Engineer: The target is an Fe2OG dioxygenase domain-containing protein: MLTESIEFSTTALAADARVLEQLATDGYVIVPNFMSSEHCQRLYSYSLGLGPHQWQQAGIGRADSYTTNSAVRQDKIRWLSSEYLLEQRYLQLMERLRLALNGALFMGLFDYECHLAHYPPGAFYRKHLDAFKGRSNRLLSTVLYLNDDWQPQDGGELVIYGEHGQVLETILPQAGTLVVFLSDEFIHEVKAGRRDRYSITGWYRLNTSIGGVVDPTL

The starting design is a 64-residue minibinder: MPKIFEYYAKYYSREQFKALVKQLAAMRRLIFAQMLKGKTDEEIEEFLDKQYDEGKEKLKEKEQ

Predicted structure:
């Protein structure tokens, strides 16, 4: 449908000193109401309208060790592409955020990749890191949740762990919440829930020529 | 120490690190302005050298 000529607006992450301060200090931040319920509903409805062939089973590992393992993760995903208008609009929003983060925190974010994620009831993703040290150019993980009226008893929480295994955050996947965290720092998991759970998970990346392409100091 | 300083220490030289944080503080960005508030130029250099060294030490502790 071409009637979804929507420009996603963002809270100005760079203008919200508290949000930027938490990211700089703690390495992660939770931004409730980053996106309006209306815009989240458009993305949610889009996700529901995708056919089964537009989803793929999510994998684990990388390169020659990449595989699917339902004992570890059980979501289905769809990588976003600028070929599709609504997906392009989301990518444009996250490009504006990339520029704001670079300007505010000088993080050298080079680009962004993301996918829709669908966890049906009972599906989970066991503890993992998004960036394996020394083998990934992912710097910041982002998760935008799309689910209206999520109740605590529905489960499906994102749990973020600190370096000593303690729980730092337990986050319900409520529509409009954006979670951002350093990809190589925070072990996290998705707990099983009672409802279909939709999100957009993505990563800001450093230059593929091994970070610091402007000034390679590695 | 702010978590982002570990990132800066990983990817920037000592002199780049110090210039970066001073620039952020001068722009009155976030906690950076507060961290340097009221310090002399000598105290700022000492503080930033210490922060860079701590960031490097933290990276070593993570075992790579």

How does it sit?

Analyst: All structures and outcomes here are computed predictions, not measurements. The binder's first helix runs from target Ala24 and Thr25 across Leu105, Met107 and Leu139. Its second helix meets target Phe106, and the following loop lies against the target helix carrying Ala17, Leu20 and Glu21. This design is our initial template, the best so far, on which each step builds.

Engineer: Binder Phe32, in the third helix, only grazes target Leu105. What does F32R do?

Analyst: It ties with the template in silico and is not kept. Arg32 finds no lasting partner, and nearby contacts shift both ways, suggesting that this side chain contributes little here.

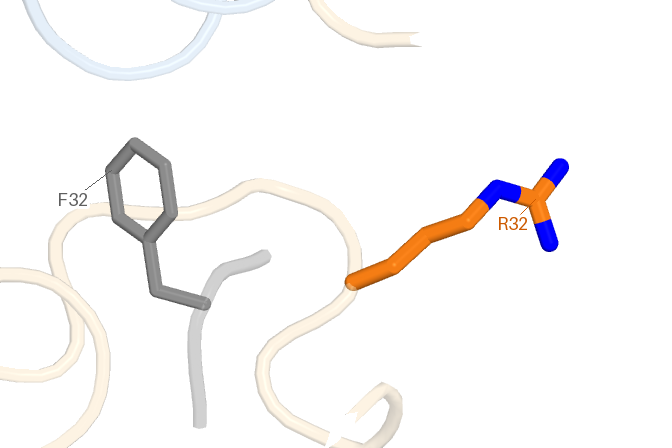
F32R, with the old binder overlaid on the new pose, the old side chain gray and the new orange; target residues, blue in close-ups, are too distant to appear. In every panel, a dashed line is a polar contact in that particular model; some don't hold up in repeat predictions, and the text doesn't count them.

Engineer: Tyr8, in the binder's first helix, rests on target Leu105 and hydrogen-bonds to its backbone. What about Y8L?

Analyst: It underperforms badly in silico, and no reliable pose emerges. Leucine has neither the hydroxyl nor the ring, so the mutation probably removes an anchor.

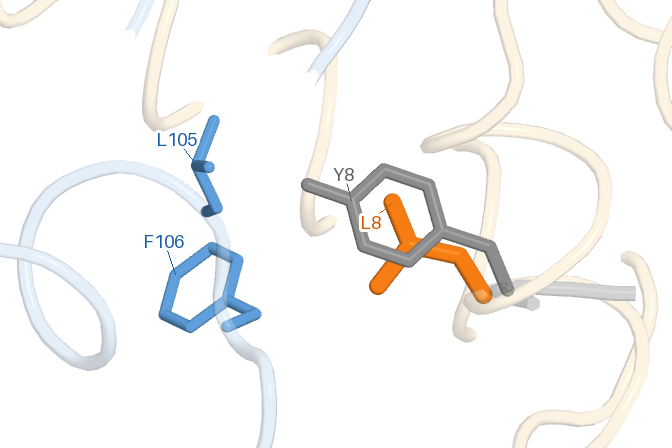
Y8L beside target Leu105 and Phe106.

Engineer: And L24F, where the binder's second helix touches target Phe106?

Analyst: That step underperforms in silico, with the binder's placement uncertain. A rigid ring may crowd a space that suits leucine.

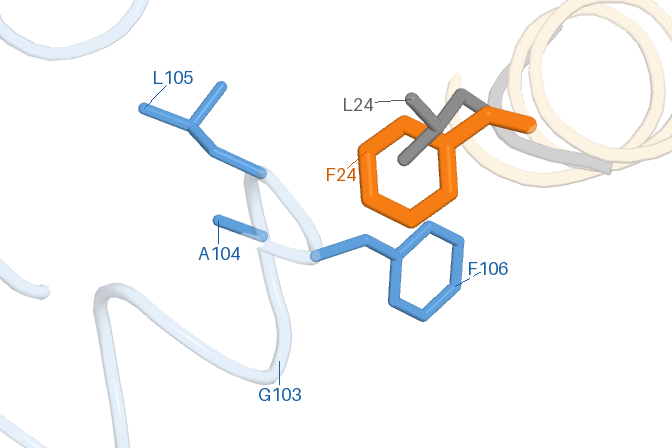
L24F with target Gly103 through Phe106.

Engineer: Binder Ile4 contacts target Ala24 and Met107, and its backbone hydrogen-bonds to that of Ala24. How does I4Y fare?

Analyst: In silico it underperforms by a wide margin. There is no dependable pose to inspect, but tyrosine's bulk could push the paired backbones apart.

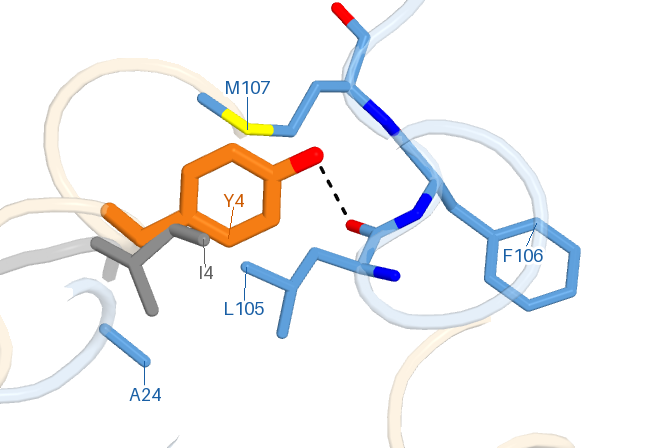
I4Y among target Ala24, Leu105, Phe106 and Met107.

Engineer: Binder Lys3 pairs its backbone with target Ala24 and Thr25, lies along Asp26 and Gly27, and forms a salt bridge with Glu185. What happens with K3R?

Analyst: It underperforms in silico and cannot be placed with confidence. Arginine keeps the charge, so side-chain shape seems to matter too. The template is still the starting design.

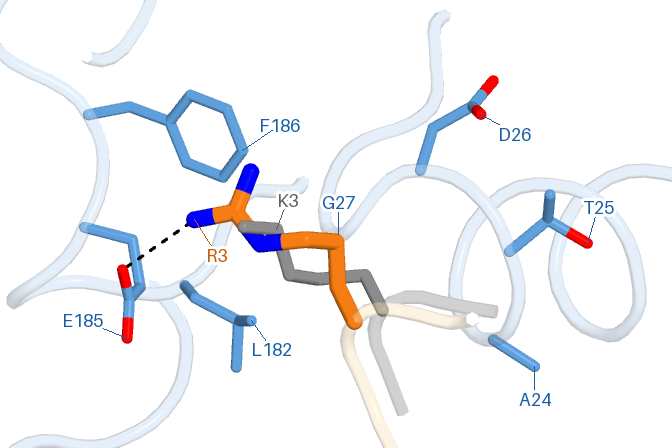
K3R near target Ala24 through Gly27, Leu182 and Glu185.

Engineer: Leu30, in the binder's loop, leans on target Ala17, Leu20 and Glu21. What comes of L30E?

Analyst: It outperforms the template in silico and is carried forward. Glu30 sits near target Glu21, a pairing of like charges that does not explain the gain. Binder Met27 now reaches target Phe106, and binder Ile31 reaches target Thr25, so a resettled interface may be responsible.

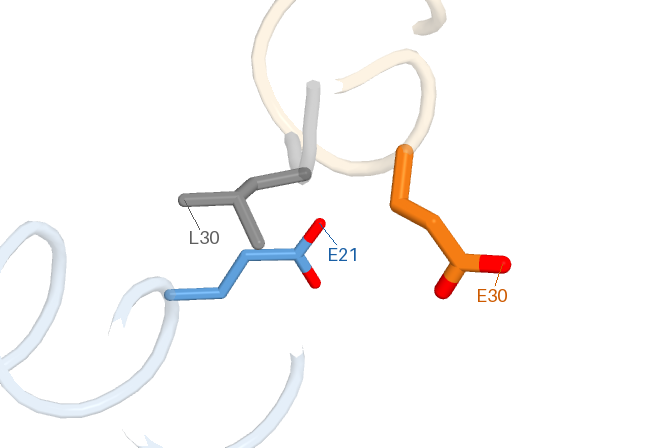
L30E beside target Glu21, with the old binder overlaid on the new pose.

Engineer: Gln64, at the binder's tail, has no persistent target contact. What does Q64V change?

Analyst: Performance is level in silico, so the template stays. Valine likewise makes no stable contact.

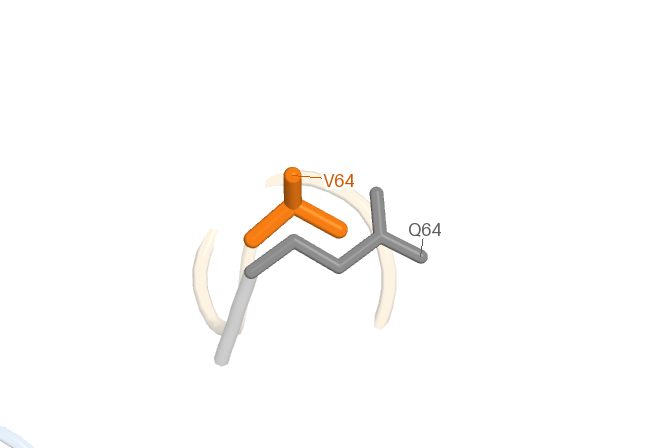
Q64V, with no target residue near enough to draw.

Engineer: Binder Pro2, just before the first helix, brushes target Ala24 and Thr25. And P2Q?

Analyst: The mutation underperforms in silico and is dropped. Gln2 brushes the same residues. Despite new contacts around the binder's loop, its Ile4 loses target Leu105, and its Tyr12 and Gln23 lose target Phe106. Proline's rigidity may help position the helix.

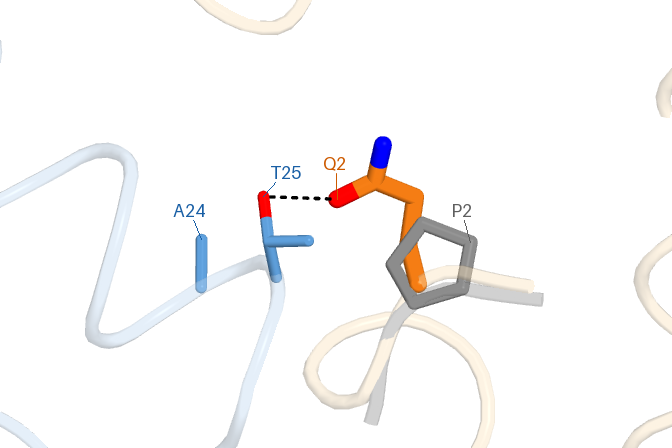
P2Q next to target Ala24 and Thr25.

Engineer: Binder Tyr7 touches target Met107 and Leu139 and hydrogen-bonds to the Met107 backbone. Lys58, in the binder's fourth helix, forms a salt bridge with target Glu163. How do Y7L and K58N do together?

Analyst: The pair underperforms in silico and is set aside. Leu7 retains only Leu139, the salt bridge disappears, and other contacts with target Phe106 and Thr25 are lost. Either mutation could be responsible.

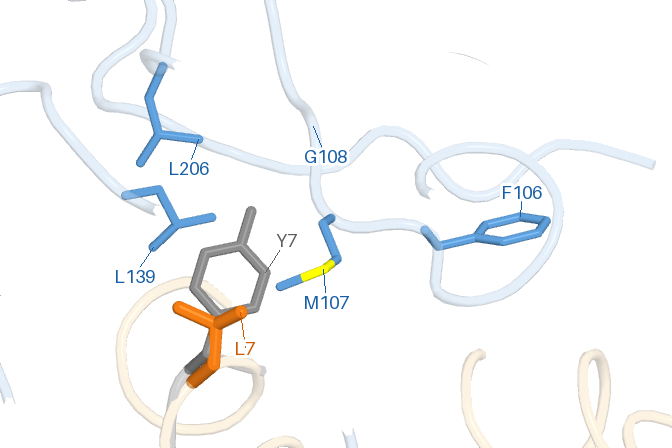
Y7L with target Met107, Leu139 and Leu206.

Engineer: Arg28, in the binder's loop, has no regular partner on the target. What about R28F?

Analyst: It outperforms by a large margin in silico and becomes the template. Phe28 nestles against target Ala17, Leu20, Glu21 and Leu105. The ring probably covers this largely nonpolar patch, much of which binder Leu30 once touched, better than a charged chain can.

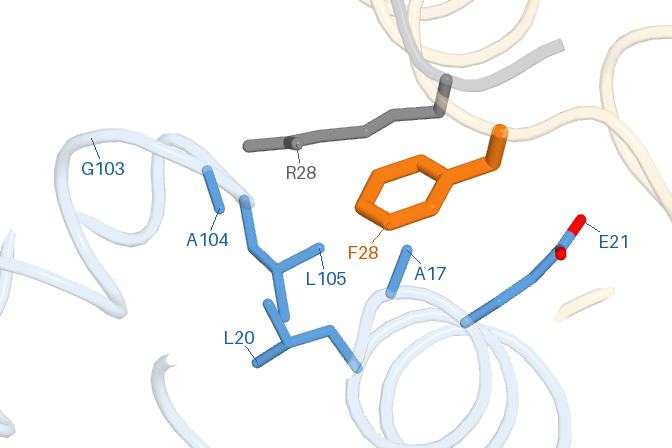
R28F among target Ala17, Leu20, Glu21 and Leu105.

Engineer: Now Y7L comes with M27R. Binder Tyr7 has the same contacts as before, while Met27, in the second helix, touches target Ala104 and Phe106. What is the result?

Analyst: This combination outperforms in silico, and both mutations enter the template. Leu7 keeps Met107 and Leu139 without the hydrogen bond, Arg27 keeps only Ala104, and binder Leu24 gains target Leu105. These contacts do not clearly explain the gain, and neither mutation can be credited alone.

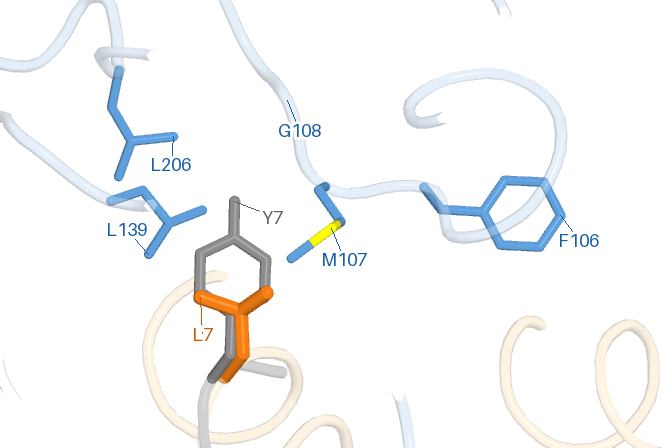
Y7L near target Phe106, Met107 and Leu139.

Engineer: Binder Glu30 now hydrogen-bonds through its backbone to target Glu21. What does E30G do?

Analyst: The two designs are comparable in silico, so Glu30 stays. Glycine makes the same bond, which suggests that the earlier gain owed more to removing leucine than to adding glutamate.

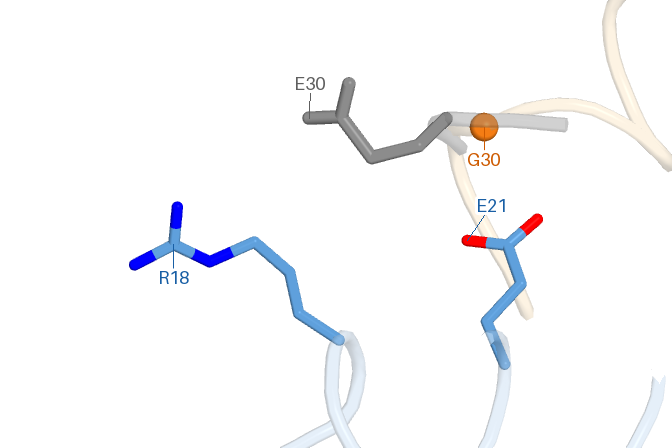
E30G beside target Arg18 and Glu21.

Engineer: Binder Lys3 retains its backbone bonds and its salt bridge to target Glu185, and also touches target Leu182. How does K3H compare?

Analyst: It underperforms the template in silico. His3 preserves the backbone bonds and adds a hydrogen bond to the backbone of target Asp26, but loses the salt bridge. Being shorter and mostly neutral, histidine is probably a poorer partner for Glu185.

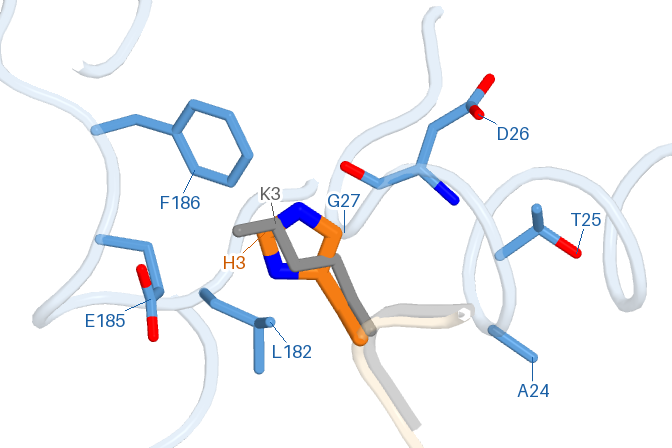
K3H with target Ala24 through Gly27, Leu182 and Glu185.

Engineer: Gln23, in the binder's second helix, lies against target Phe106. And Q23M?

Analyst: It makes no clear difference in silico and is not adopted. Met23 also meets Phe106, while nearby contacts with target Ala104 and Leu105 drop away. Either flexible chain appears able to flank the ring.

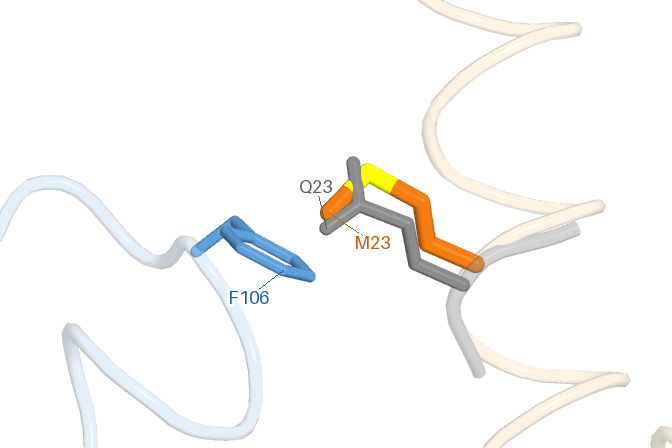
Q23M against target Phe106.

Engineer: Binder Phe28 covers target Ala17, Leu20, Glu21 and Leu105, and Lys62, in the binder's fourth helix, forms a salt bridge with target Glu185. What about F28M with K62Q?

Analyst: Together they underperform heavily in silico. Met28 touches only Glu21, Gln62 rests on target Lys133 with no salt bridge, and binder Leu24 loses target Leu105 and Phe106. Losing the ring is a plausible cause, but its effect cannot be separated from the lost charge.

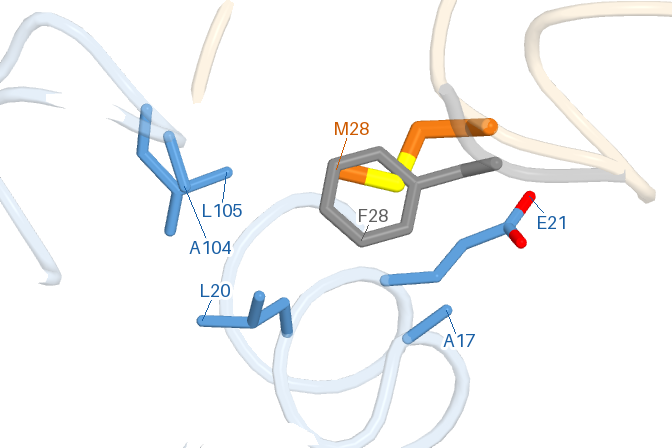
F28M among target Ala17, Leu20, Glu21 and Leu105.

Engineer: Which design is best overall?

Analyst: The one carrying Y7L, M27R, R28F and L30E, which far outperforms the start in silico and has a confidently predicted interface: MPKIFELYAKYYSREQFKALVKQLAARFREIFAQMLKGKTDEEIEEFLDKQYDEGKEKLKEKEQ

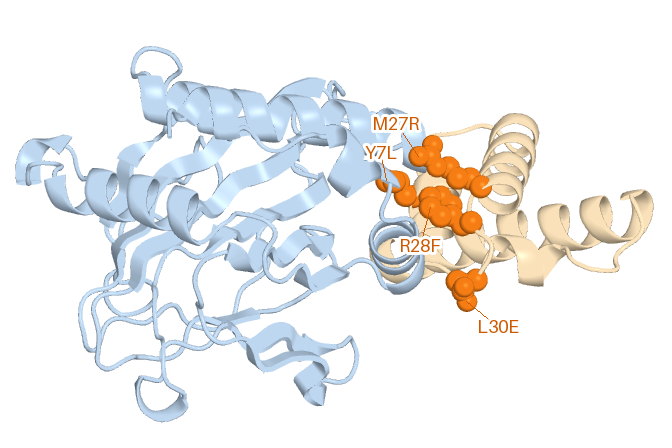
The final complex, with the target pale blue, the binder pale orange and side chains that differ from the start as orange spheres.

Engineer: What does this target want from a binder?

Analyst: The predictions favor nonpolar cover around target Leu105 and Phe106, edged with hydrogen bonds. On the binder, that means an aromatic ring at position 28, Tyr8 bonding to the target backbone, and aliphatic side chains at 4 and 24. They also favor Lys3 facing target Glu185, with Pro2 before it. Binder position 7 can take leucine alongside Arg27, position 23 accepts glutamine or methionine, and position 30 accepts glutamate or glycine.

The changes to avoid, by these predictions, are bulky rings at binder positions 4 and 24, leucine at 8, glutamine at 2, arginine or histidine at 3, and giving up Phe28 and Lys62 together.